# Fitting a nanobody to the helices and loop of a DUF3368 protein

How does a binder hold a surface where positive charges, negative charges and greasy side chains sit side by side? That is the problem posed by this site on a DUF3368 domain-containing protein. Its helices mix glutamates, lysines and arginines, and a neighbouring loop displays aspartate, proline and phenylalanine. A side chain that suits one residue may clash with the next.

The binder is a nanobody, with three binding loops called CDR1, CDR2 and CDR3. All structures and binding effects here are computed predictions, not measurements.

The target sequence: MSYVFDSSSLIYLGKLRILDKVAKLEGRKFIPDSVYKEVVVKGFERKEPEAKYIDELIKKKLFAVRKPKTAARDIPFLSKADREVLALSKETESTAIIDELHASSIAEAQGIESHGSIYMLLRLLEKKIISKKETVNYLDRMVGFGFYLSADMYREVLNAIEKMK

The starting nanobody: QVQLVETGGGLVQPGGSLRLSCTASGFTLSTEDVTWYRQAPGKQRELVAVIQEDNDKTNYTDSVRGRFTISRDNTKNMVYLQMNSLKPEDTAVYYCNVRLLLSWGQGTQVTVSS

Residues are numbered sequentially along each chain, not by an antibody scheme. Mutations are always in the nanobody. Each candidate is built on the current lead, the best design so far, and is dropped unless it improves on it.

## CDR2 and its surroundings

What happens with Q52R+N55G, both in CDR2?

Result: Predicted binding is stronger, and this candidate becomes the current lead. The binder's Q52 hydrogen-bonds to the backbone of target L78. Arginine keeps that bond, adds one to the target's I75 backbone and forms a salt bridge with D74, despite lying near the target's positive R83. Binder N59 also gains a hydrogen bond to the backbone of target F77. Position 55 makes no lasting contact before or after, so arginine is the likelier contributor, though the pair is not separated.

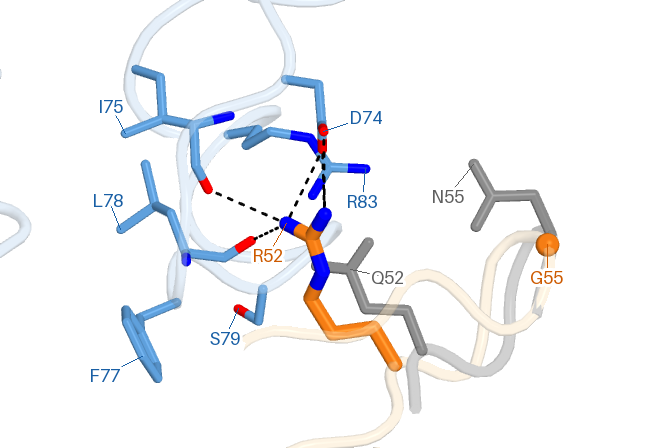
Q52R+N55G beside target D74, I75, L78 and R83, with old side chains in gray, new ones in orange and target residues in blue. The close-ups each come from a single predicted structure, whose polar contacts are dashed; the text counts only contacts that most of the models share.

How does E53L+L102I, spanning CDR2 and CDR3, fare?

Result: Predicted binding is much weaker, with no reliable placement of the nanobody. In the lead, E53 only grazes target K80, and L102 brushes target Y12 and F145. One mutation removes a charge and the other shifts a branch point, but such light contacts do not explain the loss.

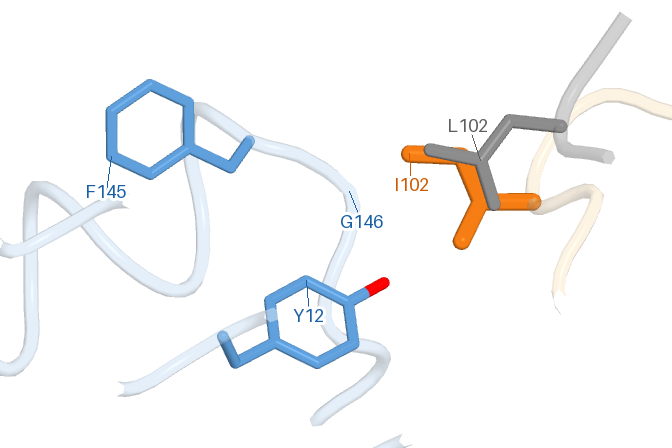
L102I near target Y12, F145 and G146.

What does D54Y do in CDR2?

Result: The prediction is for far weaker binding, and no convincing complex emerges. The binder's D54 rests against target K80 and forms a salt bridge with R83. A bulky, neutral tyrosine probably makes a poor partner for that positive patch.

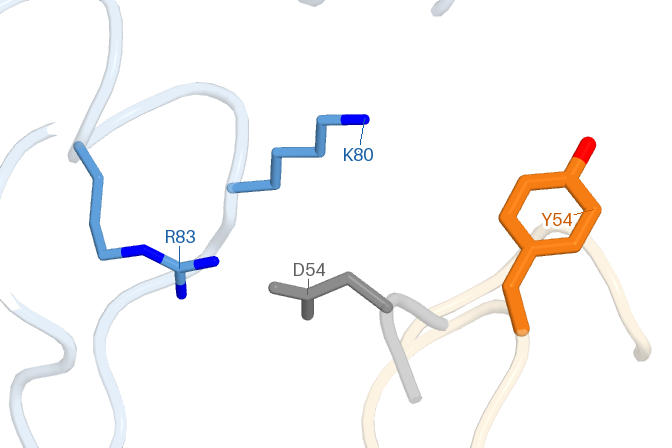
D54Y laid onto the earlier design's pose, beside target K80 and R83.

## The charged helical face

How does the interface respond to F27V in CDR1?

Result: Binding is predicted to be stronger, so F27V joins the current lead. The phenylalanine lies against target E45, whereas valine just brushes target R46. Binder K57 loses its salt bridge to target D74, and binder R99 its backbone hydrogen bond to R46. An aromatic ring may be unhelpful beside a glutamate, but the contacts give no clear reason for the gain.

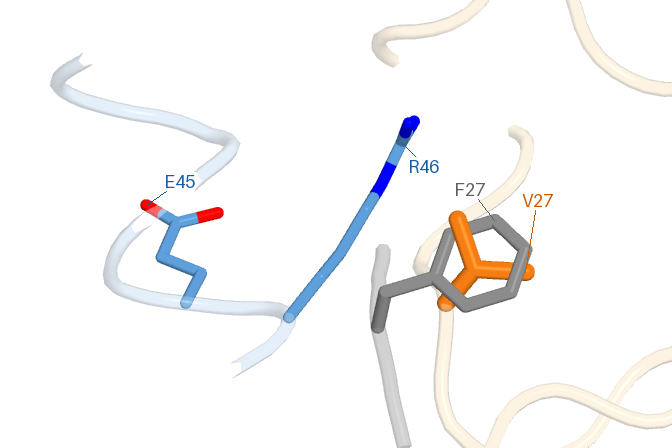
F27V beside target E45 and R46.

And K57N+R99I, in CDR2 and CDR3?

Result: Modelled binding becomes much weaker, and the binding geometry is uncertain. The lead's R99 forms salt bridges with target E38 and D82 and a hydrogen bond with S79, none of which an isoleucine side chain can supply. That is a plausible cause, but the binder's K57, which lies against target D74, loses its charge at the same time.

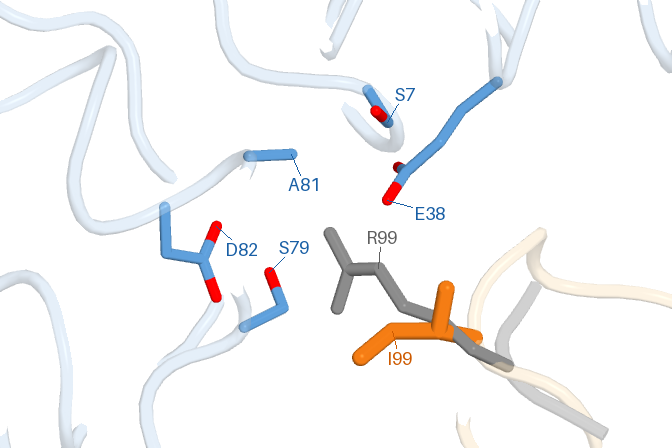
R99I among target S7, E38, S79 and D82.

## The exposed loop

What comes of R52F+N59G in CDR2?

Result: This pair gives far weaker predicted binding. Phenylalanine settles against target F77, L78 and S79, but gives up arginine's salt bridge and its hydrogen bonds to the loop backbone. Glycine loses asparagine's packing on target P76 and its hydrogen bond to F77, leaving only a faint touch. The new packing apparently cannot make up for these combined losses.

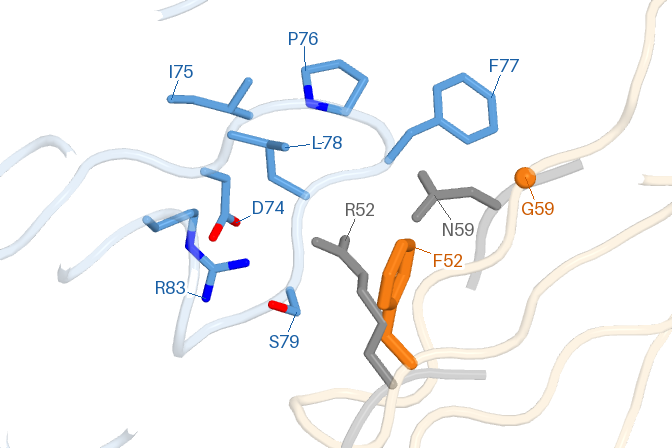
R52F+N59G along the target loop from D74 to S79, with R83.

What about N59L, alone in the same CDR?

Result: Predicted binding is much weaker. Leucine covers target P76 and F77 as asparagine does, but cannot hydrogen-bond to the F77 backbone. Binder D54 also slips off target K80, and polar contacts gained elsewhere do not rescue the candidate. Even beside two nonpolar residues, position 59 seems to need its polar amide.

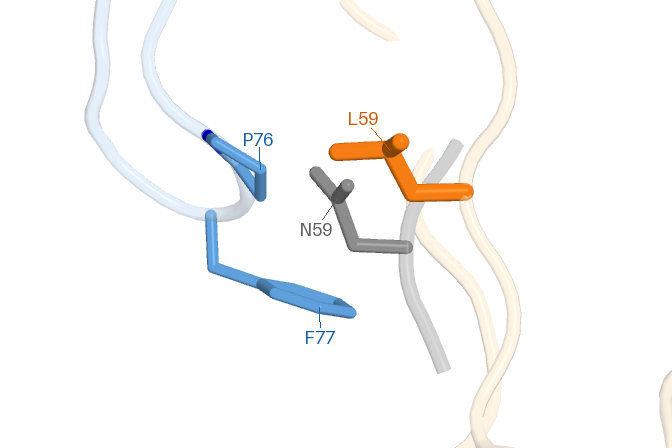
N59L against target P76 and F77.

## CDR3 against the helices

How does L100Y in CDR3 affect binding?

Result: The candidate is predicted to bind much more weakly. The binder's leucine nestles against target S7, I11 and E38. Tyrosine keeps the E38 contact but leaves S7 and I11, instead packing against and hydrogen-bonding to target R46. Contacts shift as far away as CDR2, suggesting that the larger ring fits poorly in leucine's niche.

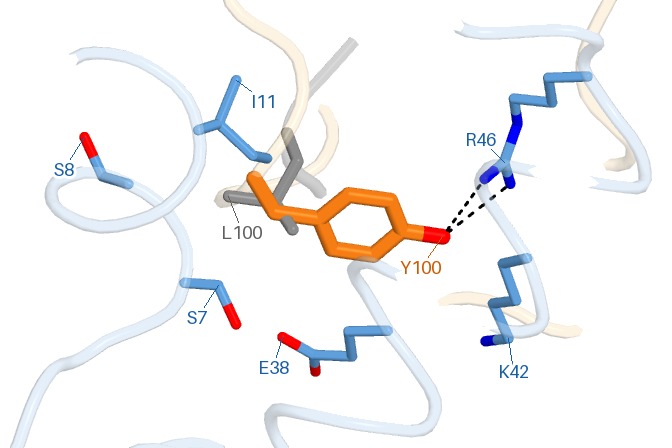
L100Y near target S7, I11, E38 and R46.

What follows from V98Q+R99G, neighbours in CDR3?

Result: Far weaker binding is predicted, without a dependable model of the complex. The lead's V98 hardly reaches target R46, while glycine erases the R99 side chain that links target E38, S79 and D82. Suspicion again falls on losing the arginine, although that mutation is again not alone.

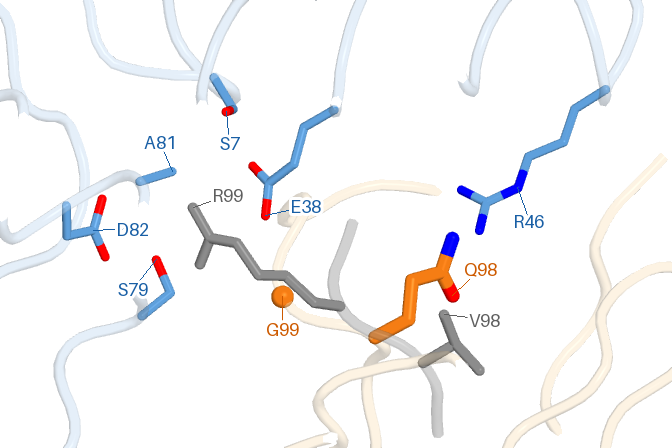
V98Q+R99G near target E38, R46, S79 and D82.

Where does L100E in CDR3 lead?

Result: Computed binding is much weaker, and the nanobody finds no clear position. Glutamate would bring a negative charge to the spot where leucine meets the target's nonpolar I11 and acidic E38. Lost hydrophobic packing and charge repulsion are both likely.

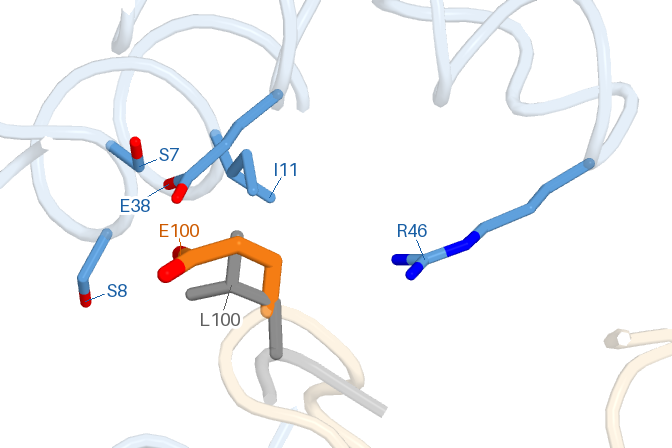
L100E near target S7, I11 and E38.

## The flanks in CDR1 and CDR2

What is the effect of T31K in CDR1?

Result: Predicted binding is weaker. Position 31 hydrogen-bonds to target K42 through its own backbone, and lysine preserves this without adding a contact. Binder K57 even recovers its salt bridge to target D74. Extra positive charge near K42 may be unwelcome, but the contacts do not show why this candidate falls behind.

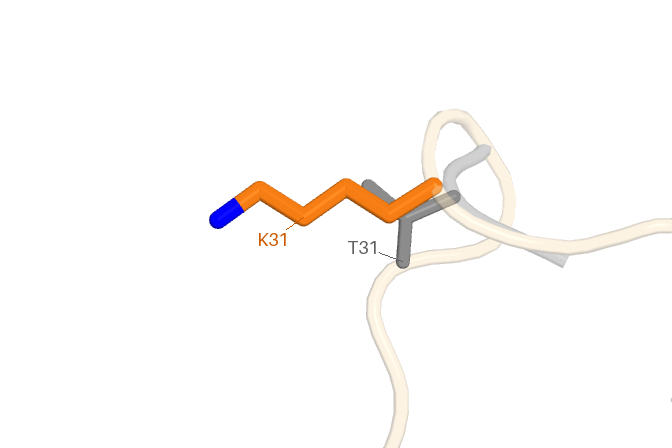
T31K, with no target residue close enough to be drawn.

How does D54Q play out in CDR2?

Result: Binding comes out far weaker in the prediction, with no trustworthy arrangement of the two proteins. Glutamine is polar and smaller than tyrosine, yet it too lacks aspartate's charge. Together the two mutations suggest that the negative charge facing target K80 and R83 matters.

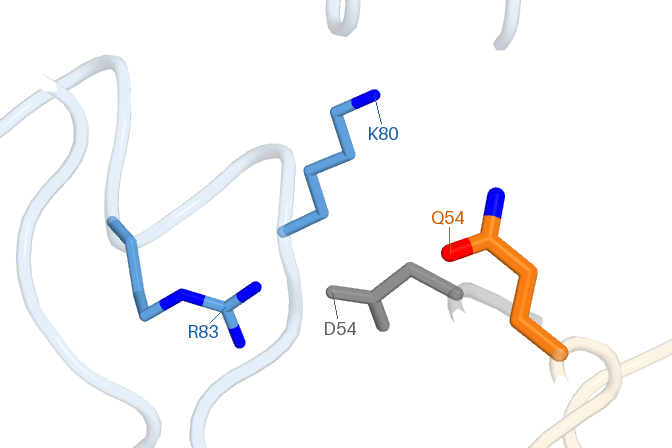
D54Q beside target K80 and R83.

What happens with R52E, also in CDR2?

Result: Much weaker binding is predicted, and the model cannot place the nanobody with confidence. Glutamate might attract target R83, but it would repel D74 and cannot donate arginine's hydrogen bonds to the I75 and L78 backbone. Those interactions with the target loop appear to matter more.

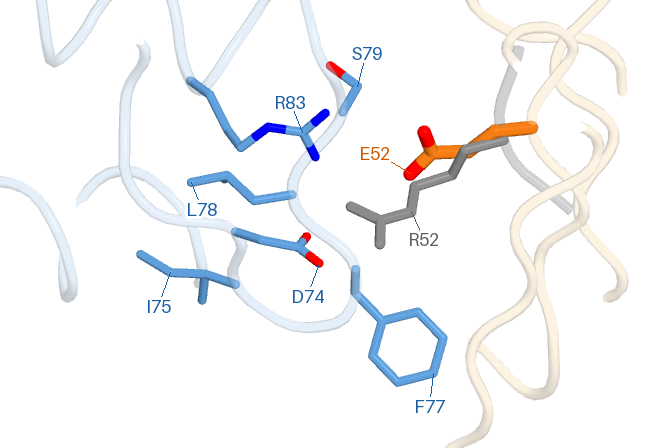
R52E near target D74, I75, L78 and R83.

## Around the target's arginines

What does L101Q do in CDR3?

Result: Predicted binding is stronger, and L101Q is carried into the current lead. Leucine has no persistent target contact here, and glutamine only skims target R46. Elsewhere, binder T28 gains a hydrogen bond to target E45 and K57 regains its salt bridge to D74, though binder E32 moves near the like-charged E45. The benefit may be indirect, since those gains also appear in candidates predicted to bind more weakly.

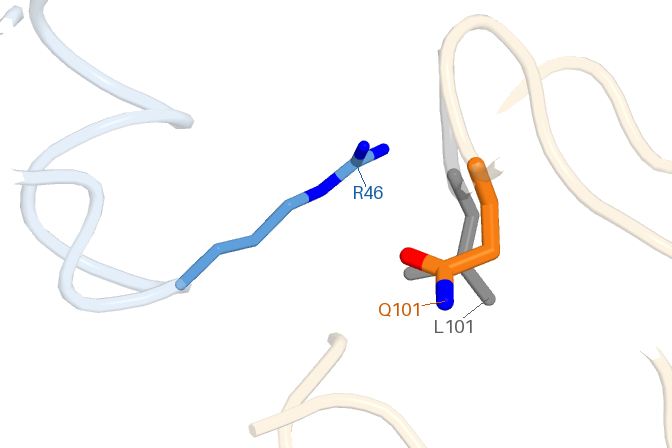
L101Q beside target R46.

How does R52D in CDR2 compare?

Result: Predicted binding turns far weaker. Aspartate does form a salt bridge with target R83, but arginine's links to target D74, I75 and L78 vanish. So do binder K57's salt bridge to D74 and N59's hydrogen bond to target F77. The new charge pair seems a poor trade for that hold on the loop.

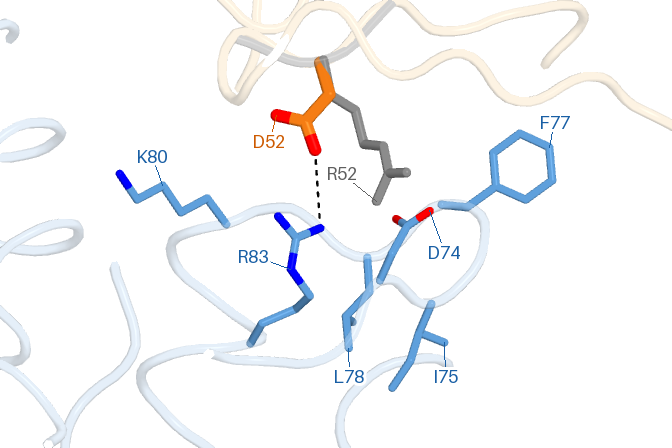
R52D near target D74, I75, L78 and R83.

And V98L in CDR3?

Result: The model predicts weaker binding. Like valine, leucine makes only glancing contact with target R46. However, binder T28 loses a hydrogen bond to target E45, and binder E53 loses a salt bridge to target K42. The larger side chain may nudge the neighbouring loops out of position.

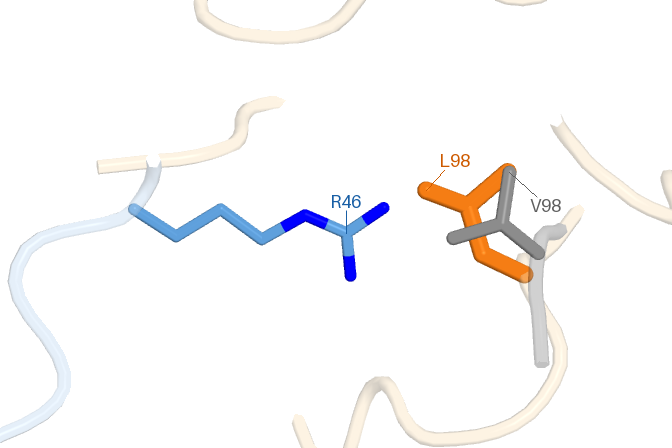
V98L beside target R46.

What does D54Y do in CDR2 now that the lead carries F27V and L101Q?

Result: Predicted binding is again much weaker, with no credible bound position. The lead's D54 still lies against target K80 and pairs with R83, and the added mutations do not appear to make that aspartate dispensable.

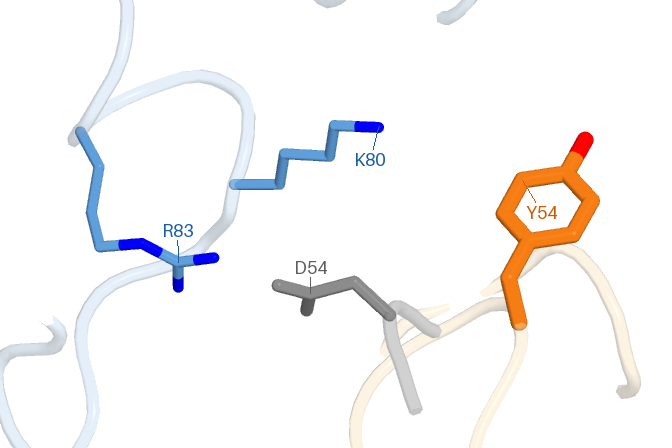
D54Y laid onto the preceding lead's pose, near target K80 and R83.

## The interface as a whole

The best design is F27V+Q52R+N55G+L101Q. Its predicted binding is far stronger than the starting nanobody's, and its interface is modelled with confidence.

Its sequence: QVQLVETGGGLVQPGGSLRLSCTASGVTLSTEDVTWYRQAPGKQRELVAVIREDGDKTNYTDSVRGRFTISRDNTKNMVYLQMNSLKPEDTAVYYCNVRLQLSWGQGTQVTVSS

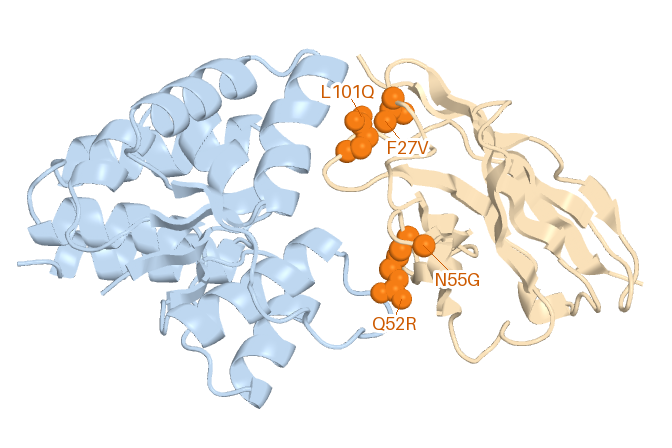
The final complex, with the target pale blue, the nanobody pale orange and side chains that differ from the start as orange spheres.

Along the target's loop, the predictions favor hydrogen-bond donors: binder R52 reaches D74 and the I75 and L78 backbone, while binder N59 bonds to the F77 backbone. The nanobody's L47 and V50 add nonpolar packing on F77. Beside target K80 and R83, aspartate is favored at binder position 54.

Against the helices, the predictions favor leucine at binder position 100, next to target I11. They also point to arginine at 99, between target E38 and D82, though it is only replaced in paired mutations. In CDR1, T28 and T31 hydrogen-bond to target E45 and K42, and E32 pairs with target K42 and R46. At the margins, valine is favored at binder positions 27 and 98, threonine at 31 and glutamine at 101, for less certain reasons.

The predictions argue against an acid at binder position 52, a neutral residue at 54, leucine at 59, and a ring or negative charge at 100. On this target they favor keeping the charge pairs and the hydrogen bonds to the loop backbone over trading them for hydrophobic contact.